Changing a nanobody against bacterial aspartate ammonia-lyase

The nanobody studied here covers a patch of bacterial aspartate ammonia-lyase built around a helix that carries both nonpolar and charged side chains. Neighboring loops add aromatic, polar and charged groups. All structures and binding effects below come from computation, and only experiments could confirm them.

Target sequence: MPKAISRNKTARGNSAQFFVAGELCRRGHSAVVTLGNTPNTDILCSNEEGTRFVHVQVKTYVPGNRTVTVGIKAEKDFGKNFIWVLAGIPAADSNQPFEYYIVPSALVAENVAESHRLWLADAERLQKSRKDSTVRVIHIPPSTSYNGWSIDAFKNRWDLIDALLANPV

Starting nanobody sequence: QVQLQESGGGLVQAGGSLRLSCAASGNISSIKSMGWYRQAPGKEREFVAAIDRYDGQYYADSVKGRFTISRDNAKNTVYLQMNSLKPEDTAVYYCASLVPRYWGQGTQVTVSS

A model of the two together, with the target as the first chain:
Amino acid sequence: MPKAISRNKTARGNSAQFFVAGELCRRGHSAVVTLGNTPNTDILCSNEEGTRFVHVQVKTYVPGNRTVTVGIKAEKDFGKNFIWVLAGIPAADSNQPFEYYIVPSALVAENVAESHRLWLADAERLQKSRKDSTVRVIHIPPSTSYNGWSIDAFKNRWDLIDALLANPV
Amino acid sequence: QVQLQESGGGLVQAGGSLRLSCAASGNISSIKSMGWYRQAPGKEREFVAAIDRYDGQYYADSVKGRFTISRDNAKNTVYLQMNSLKPEDTAVYYCASLVPRYWGQGTQVTVSS
């Protein structure tokens, strides 16, 4: 059997960005994958007229993982037009479905910061050695964060991006 | 130090409407996002709707298009307008802040067929 399973994290991340941009284009939007020179933005997405914009940050995991890493900058609220897309990209030889969670920056910021704070406080209660770091995670359903937050309600919520790009009336 | 009090529950026929209210009091200055959850007998509490600091509205698939979350910051009150109610919407409905997490005491909604 050929070994078709990709172990290159860069390739899986690129795959996620292309699939996300492709879906945004399929829905009628203009989506551009950045060259990595646009801070905090993997995809710039606009309506057809170029008058409304959404910034998209993509983070990639493997379906079945309990968490996806998002980094400390996820604690910052980047505004109402900033969306995190958490993309579960299965191995090429897997029959697991792709997974997508579309999560607003405001909710990510609040819950990631609180979950990390509780994680550190729990180590203190359990007398474990946990060092503060720049690593931040979002828990993938059915897993929940330390503050009990779940992103399950955001599965396939591409309509949240559609709404931000829609012209009035 | 935050109290959340739900009101507006009751008995309603299928297809009917109810409006739930959640009044927040106490040290509420740190609360940015609010939500509604529900728990039917023998089931775990489930997410219904949330409203973020930008008034962005988020809904569970089971209620999308029928329920509307809103808030009145002058009254420190969050609302859930429930239209086209179904028997499966029968539950105790809880108001909650997201971070920090506070829970209301709940209000019963019963939808008869």

Residues are numbered sequentially along each chain, not by an antibody scheme. At the start, binder K32 and S33 in CDR1 meet target E110 on the helix, and V99 in CDR3 rests against target E110 and E114. CDR2 spans the target's D77 loop and a nonpolar patch around L107. In the framework, binder F47 touches target A153, and binder K64 pairs with target D159. Each round makes one change to the parent sequence, meaning the best design so far.

Round 1. D52G removes a CDR2 side chain that lies against target A106 and L107. The change is predicted to weaken binding greatly, and the parent sequence stays. The variant cannot be placed reliably on the target, so there are no new contacts to read. Glycine may both give up packing and make the loop too flexible.

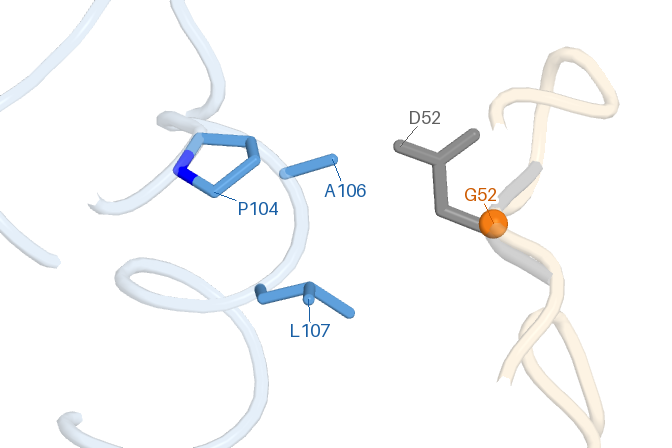
D52G laid onto the parent's pose, with the old residue in gray, the new one in orange and target P104, A106 and L107 in blue. Throughout, dashed lines are the polar contacts of just the one model drawn; the discussion ignores those that don't recur across predictions.

Round 2. S33H puts histidine in place of the CDR1 serine that hydrogen-bonds to target E110. Computed binding goes down sharply, and serine is retained. No trustworthy complex emerges. A ring may simply not fit where a small hydroxyl reaches the glutamate.

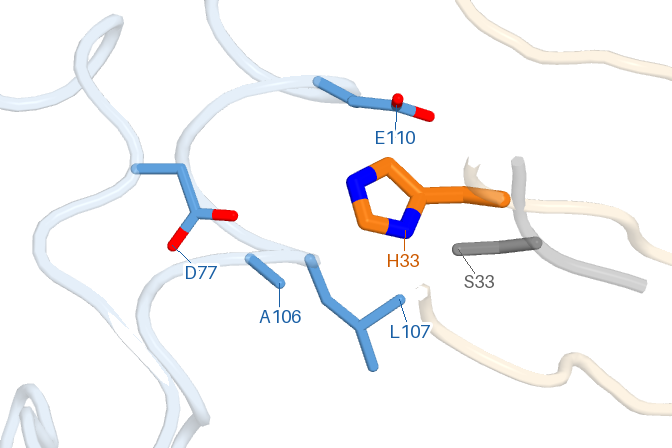
S33H with target D77, A106, L107 and E110.

Round 3. Y58F takes the hydroxyl off a CDR2 tyrosine nestled among target P104, L107, F154 and L160. The modelled interaction gets weaker, so the change is dropped. Phenylalanine touches the same residues, and binder L98 even gains contact with target W149. The contacts do not explain the loss, though the comparison suggests that the hydroxyl is useful.

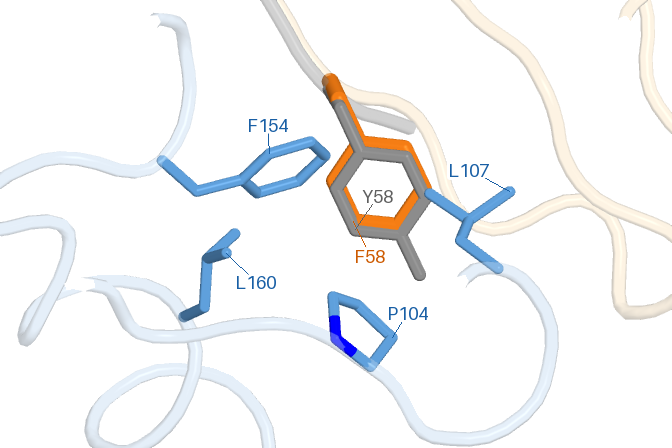
Y58F among target P104, L107, F154 and L160.

Round 4. P100L replaces a CDR3 proline that has no lasting contact with the target. This is predicted to strengthen binding greatly, and the variant becomes the parent sequence. L100 settles against target G148. Elsewhere, the backbone of binder V99 hydrogen-bonds to target N147, binder R101 forms a salt bridge with target E114, and binder R53 reaches target A106. Leucine probably adds nonpolar surface while releasing proline's constraint on the backbone, letting neighboring residues fit better.

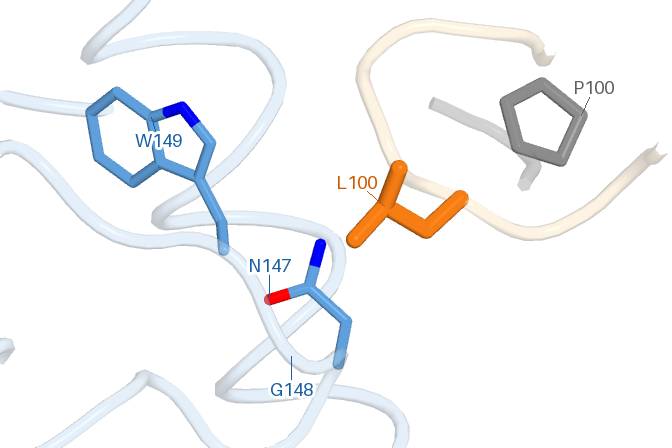
P100L near target N147, G148 and W149, with the old binder laid onto the new pose.

Round 5. D52K reverses the charge of the CDR2 aspartate, which now leans on target L107. The change is computed to be strongly unfavorable and is discarded. The variant finds no dependable binding position, perhaps because a long, charged lysine is hard to accommodate beside this nonpolar surface.

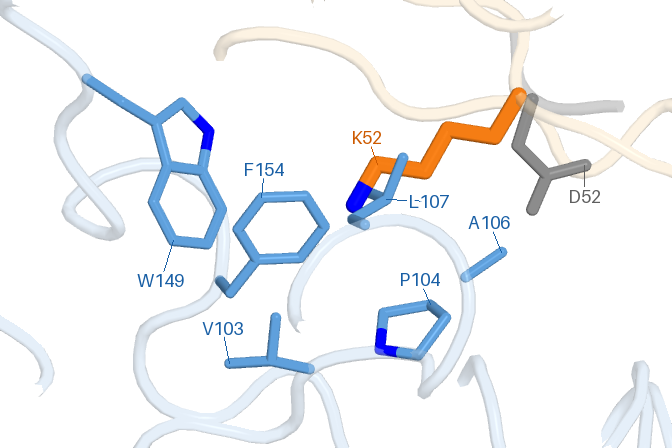
D52K laid onto the parent's pose, with target P104, A106, L107, W149 and F154.

Round 6. S30R introduces arginine at a CDR1 position with no regular target partner. Computed binding goes down, and serine stays. R30 forms a salt bridge with target E114 but also approaches the positive target R117. Although other contacts appear, binder R101 loses its own bridge to E114, and L100 shifts from target G148 to E114. The new ion pair seems to come at the expense of CDR3's arrangement.

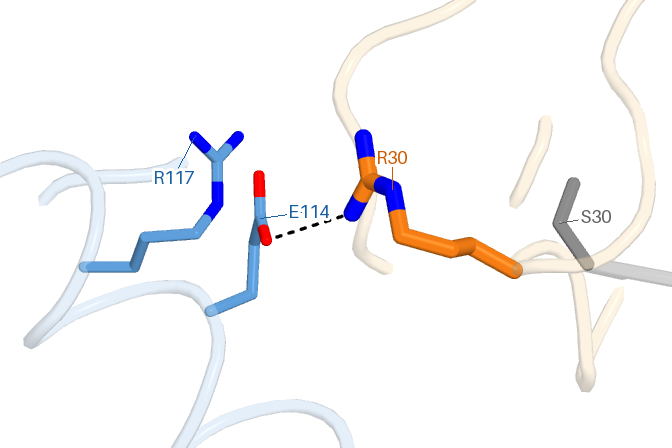
S30R with target E114 and R117.

Round 7. R101D reverses the charge of the CDR3 arginine that pairs with target E114 and lies near target R117. The modelled interaction gets much weaker, leaving the parent sequence unchanged. D101 holds no stable contact. The backbone hydrogen bond to target N147 passes from binder V99 to L98, while V99 leaves target N111 and L100 leaves target G148. Repulsion from E114 may contribute, and the whole loop appears to shift.

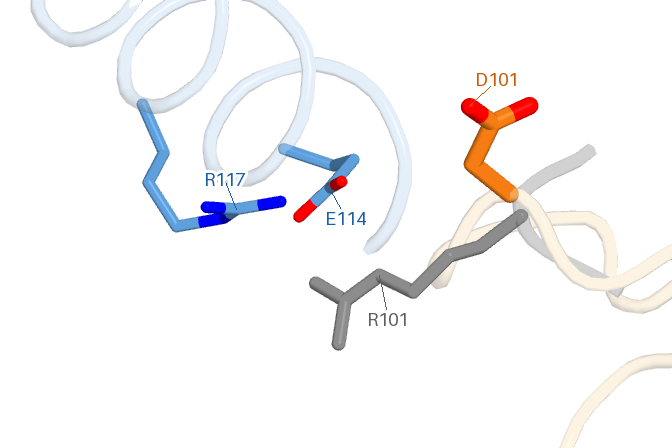
R101D with target E114 and R117.

Round 8. Y54Q changes a CDR2 tyrosine that hydrogen-bonds to target D77 and lies across D77, G79, K80 and A106. It is predicted to weaken binding substantially and is set aside. Glutamine keeps a hydrogen bond to D77 and contact with K80, adding a backbone hydrogen bond there, but loses the other packing. Polar bonds apparently cannot replace the broad face of the ring.

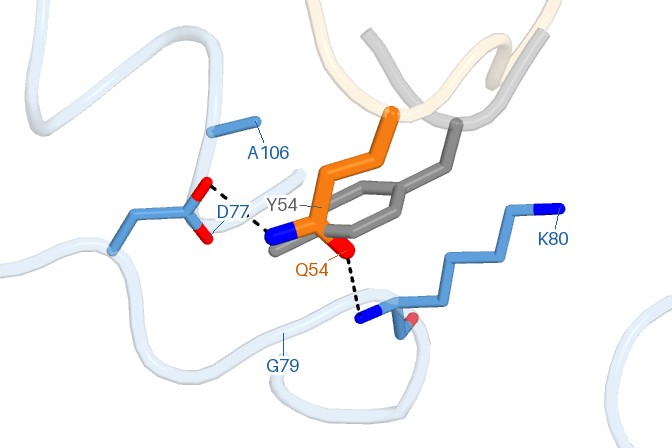
Y54Q beside target D77, G79, K80 and A106.

Round 9. D52Y places an aromatic ring where the CDR2 aspartate touches target L107. Computed binding goes down steeply, so aspartate remains. No convincing bound arrangement is found. Since glycine, lysine and tyrosine all fare badly, crowding cannot be the whole explanation, and aspartate may help hold CDR2 in shape.

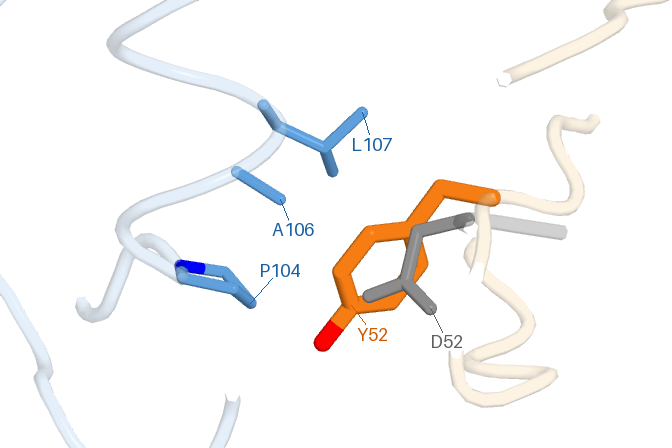
D52Y with target P104, A106 and L107.

Round 10. Y54L puts leucine in place of the tyrosine that bonds to target D77 and covers G79, K80 and A106. This is computed to be highly unfavorable and is not carried forward. Leucine touches only G79 and K80, and binder R101 loses its salt bridge with target E114. Nonpolar bulk without tyrosine's reach and hydroxyl seems insufficient.

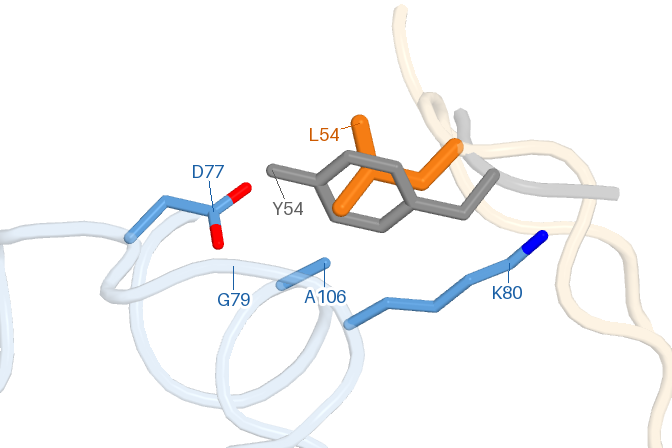
Y54L beside target D77, G79, K80 and A106.

Round 11. Y54E swaps the same tyrosine, lying against target D77, G79, K80 and A106, for glutamate. The modelled interaction gets far weaker, and tyrosine is kept. The variant's placement is too uncertain to assign contacts. Repulsion from D77 is plausible, but all three replacements point to a shared need for a ring that also carries a hydrogen-bond donor.

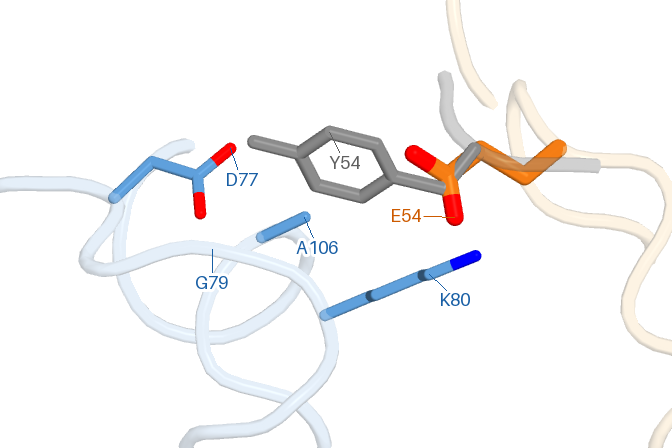
Y54E beside target D77, G79, K80 and A106.

Round 12. V99Y enlarges a CDR3 valine that sits against target E110, N111 and E114 while its backbone bonds to N147. The change is predicted to weaken binding severely, and valine stays. No reliable complex is obtained. Tyrosine is probably too large for this close fit against the helix.

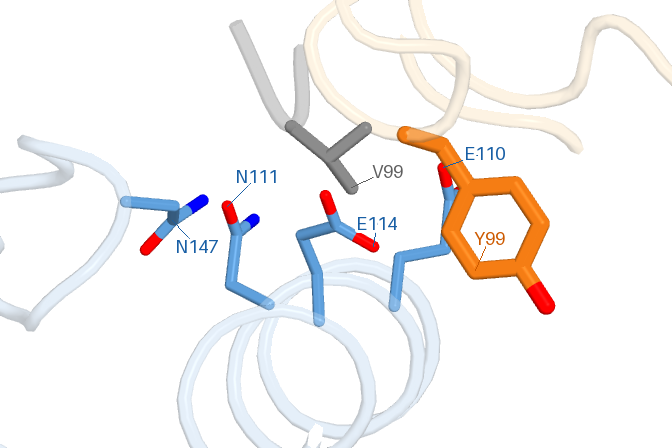
V99Y laid onto the parent's pose, with target E110, N111, E114 and N147.

Round 13. R53I replaces a CDR2 arginine that forms a salt bridge with target D77 and touches A106. Computed binding goes up, and the parent sequence now carries both R53I and P100L. Isoleucine only grazes target D77 and E110, but binder S33 gains a backbone hydrogen bond to E110. The shorter side chain may let CDR1 settle better, and the lost bridge may be worth little, since pairing charges costs them some of their hydration.

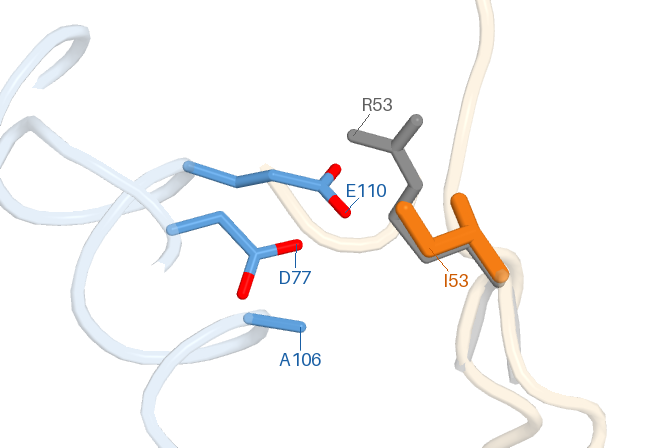
R53I with target D77, A106 and E110.

Round 14. S30R is tried on this new parent sequence, where the serine still has no consistent target contact. The change is computed to be unfavorable and is dropped. R30 lies near target R117, this time without a bridge to E114. Binder D52 and R101 gain contacts, but L98 leaves target L107 and L100 leaves target G148. Charge repulsion and a displaced CDR3 could explain both results for this change.

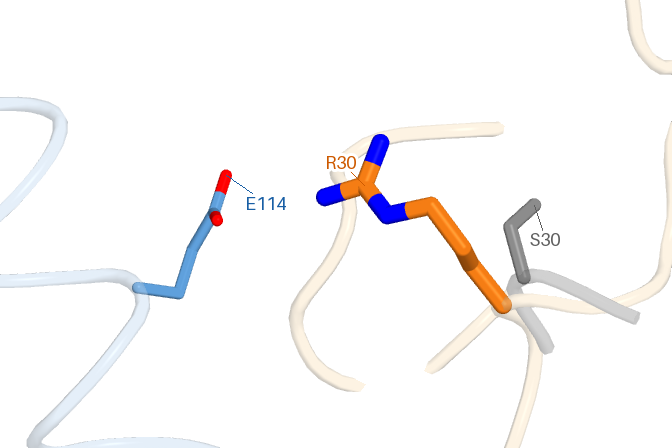
S30R with target E114.

Round 15. R101G removes the CDR3 arginine side chain, which in this parent sequence lies near target R117 and no longer bridges to E114. The modelled interaction gets much weaker, so arginine is retained. Glycine makes no lasting contact, V99 loses target E114, and L100 loses target G148. Together with R101D, this suggests that arginine supports the loop's shape even without a salt bridge.

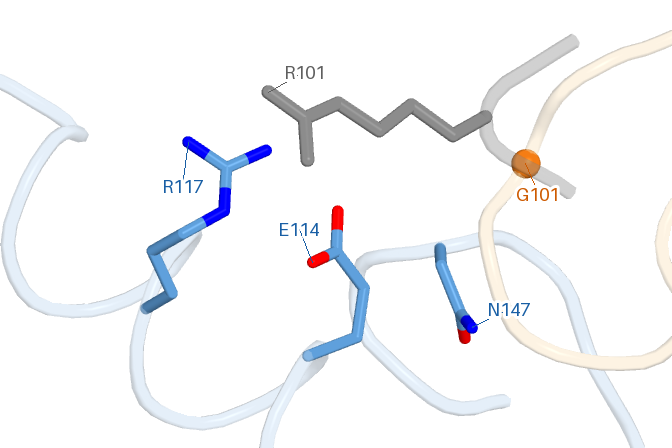
R101G with target E114, R117 and N147.

Round 16. L98P puts proline in place of a CDR3 leucine that touches target L107. Computed binding goes down sharply, and the parent sequence stands. P98 merely brushes target N111, E114 and N147, and L100 again comes away from target G148. Proline probably bends the loop as well as removing a nonpolar contact.

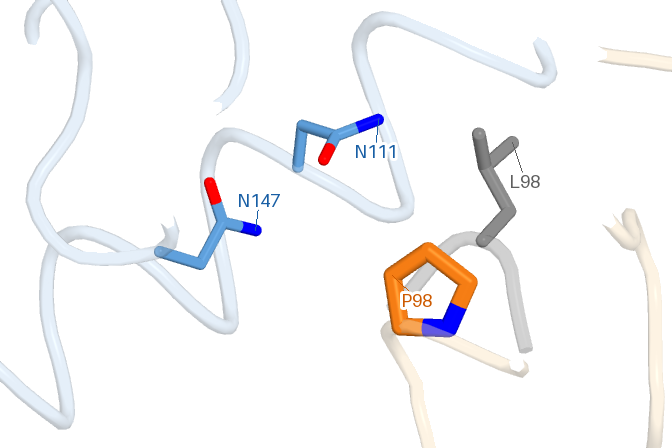
L98P near target N111 and N147, with the old binder laid onto the new pose.

The best design overall carries R53I and P100L. It is predicted to bind far more strongly than the starting nanobody, and its interface is modelled with confidence.

Final sequence: QVQLQESGGGLVQAGGSLRLSCAASGNISSIKSMGWYRQAPGKEREFVAAIDIYDGQYYADSVKGRFTISRDNAKNTVYLQMNSLKPEDTAVYYCASLVLRYWGQGTQVTVSS

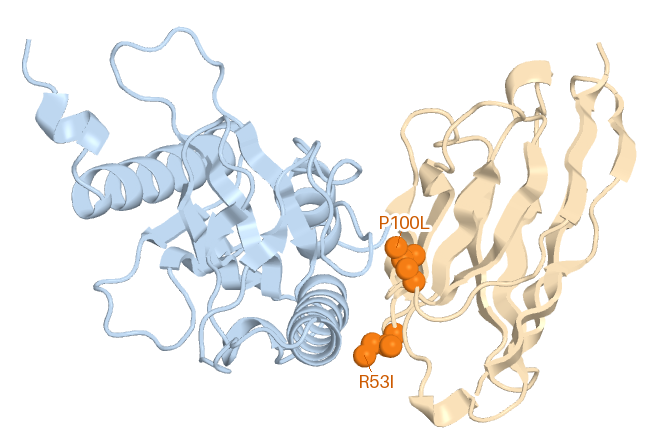
The whole final complex, with the target in pale blue, the binder in pale orange and the changed side chains I53 and L100 as orange spheres.

Against this target, the predictions favor two CDR2 tyrosines: Y54, which covers the target's D77 loop and hydrogen-bonds to it, and Y58, which lies on the nonpolar patch around target L107. They favor a small, polar S33 facing target E110, aspartate at binder position 52, and isoleucine over arginine at 53. Binder K32, F47 and K64 also make contacts, but their importance is untested.

In CDR3, the predictions favor L98 against target L107, a compact V99 against the helix, L100 over target G148 and W149, and arginine at 101, probably to support the loop. They disfavor rings at binder positions 33 and 99, proline at 98 or 100, arginine at 30, and the tested replacements of either tyrosine. Every change that pulls L100 away from target G148 lowers computed binding, even one that creates a new salt bridge.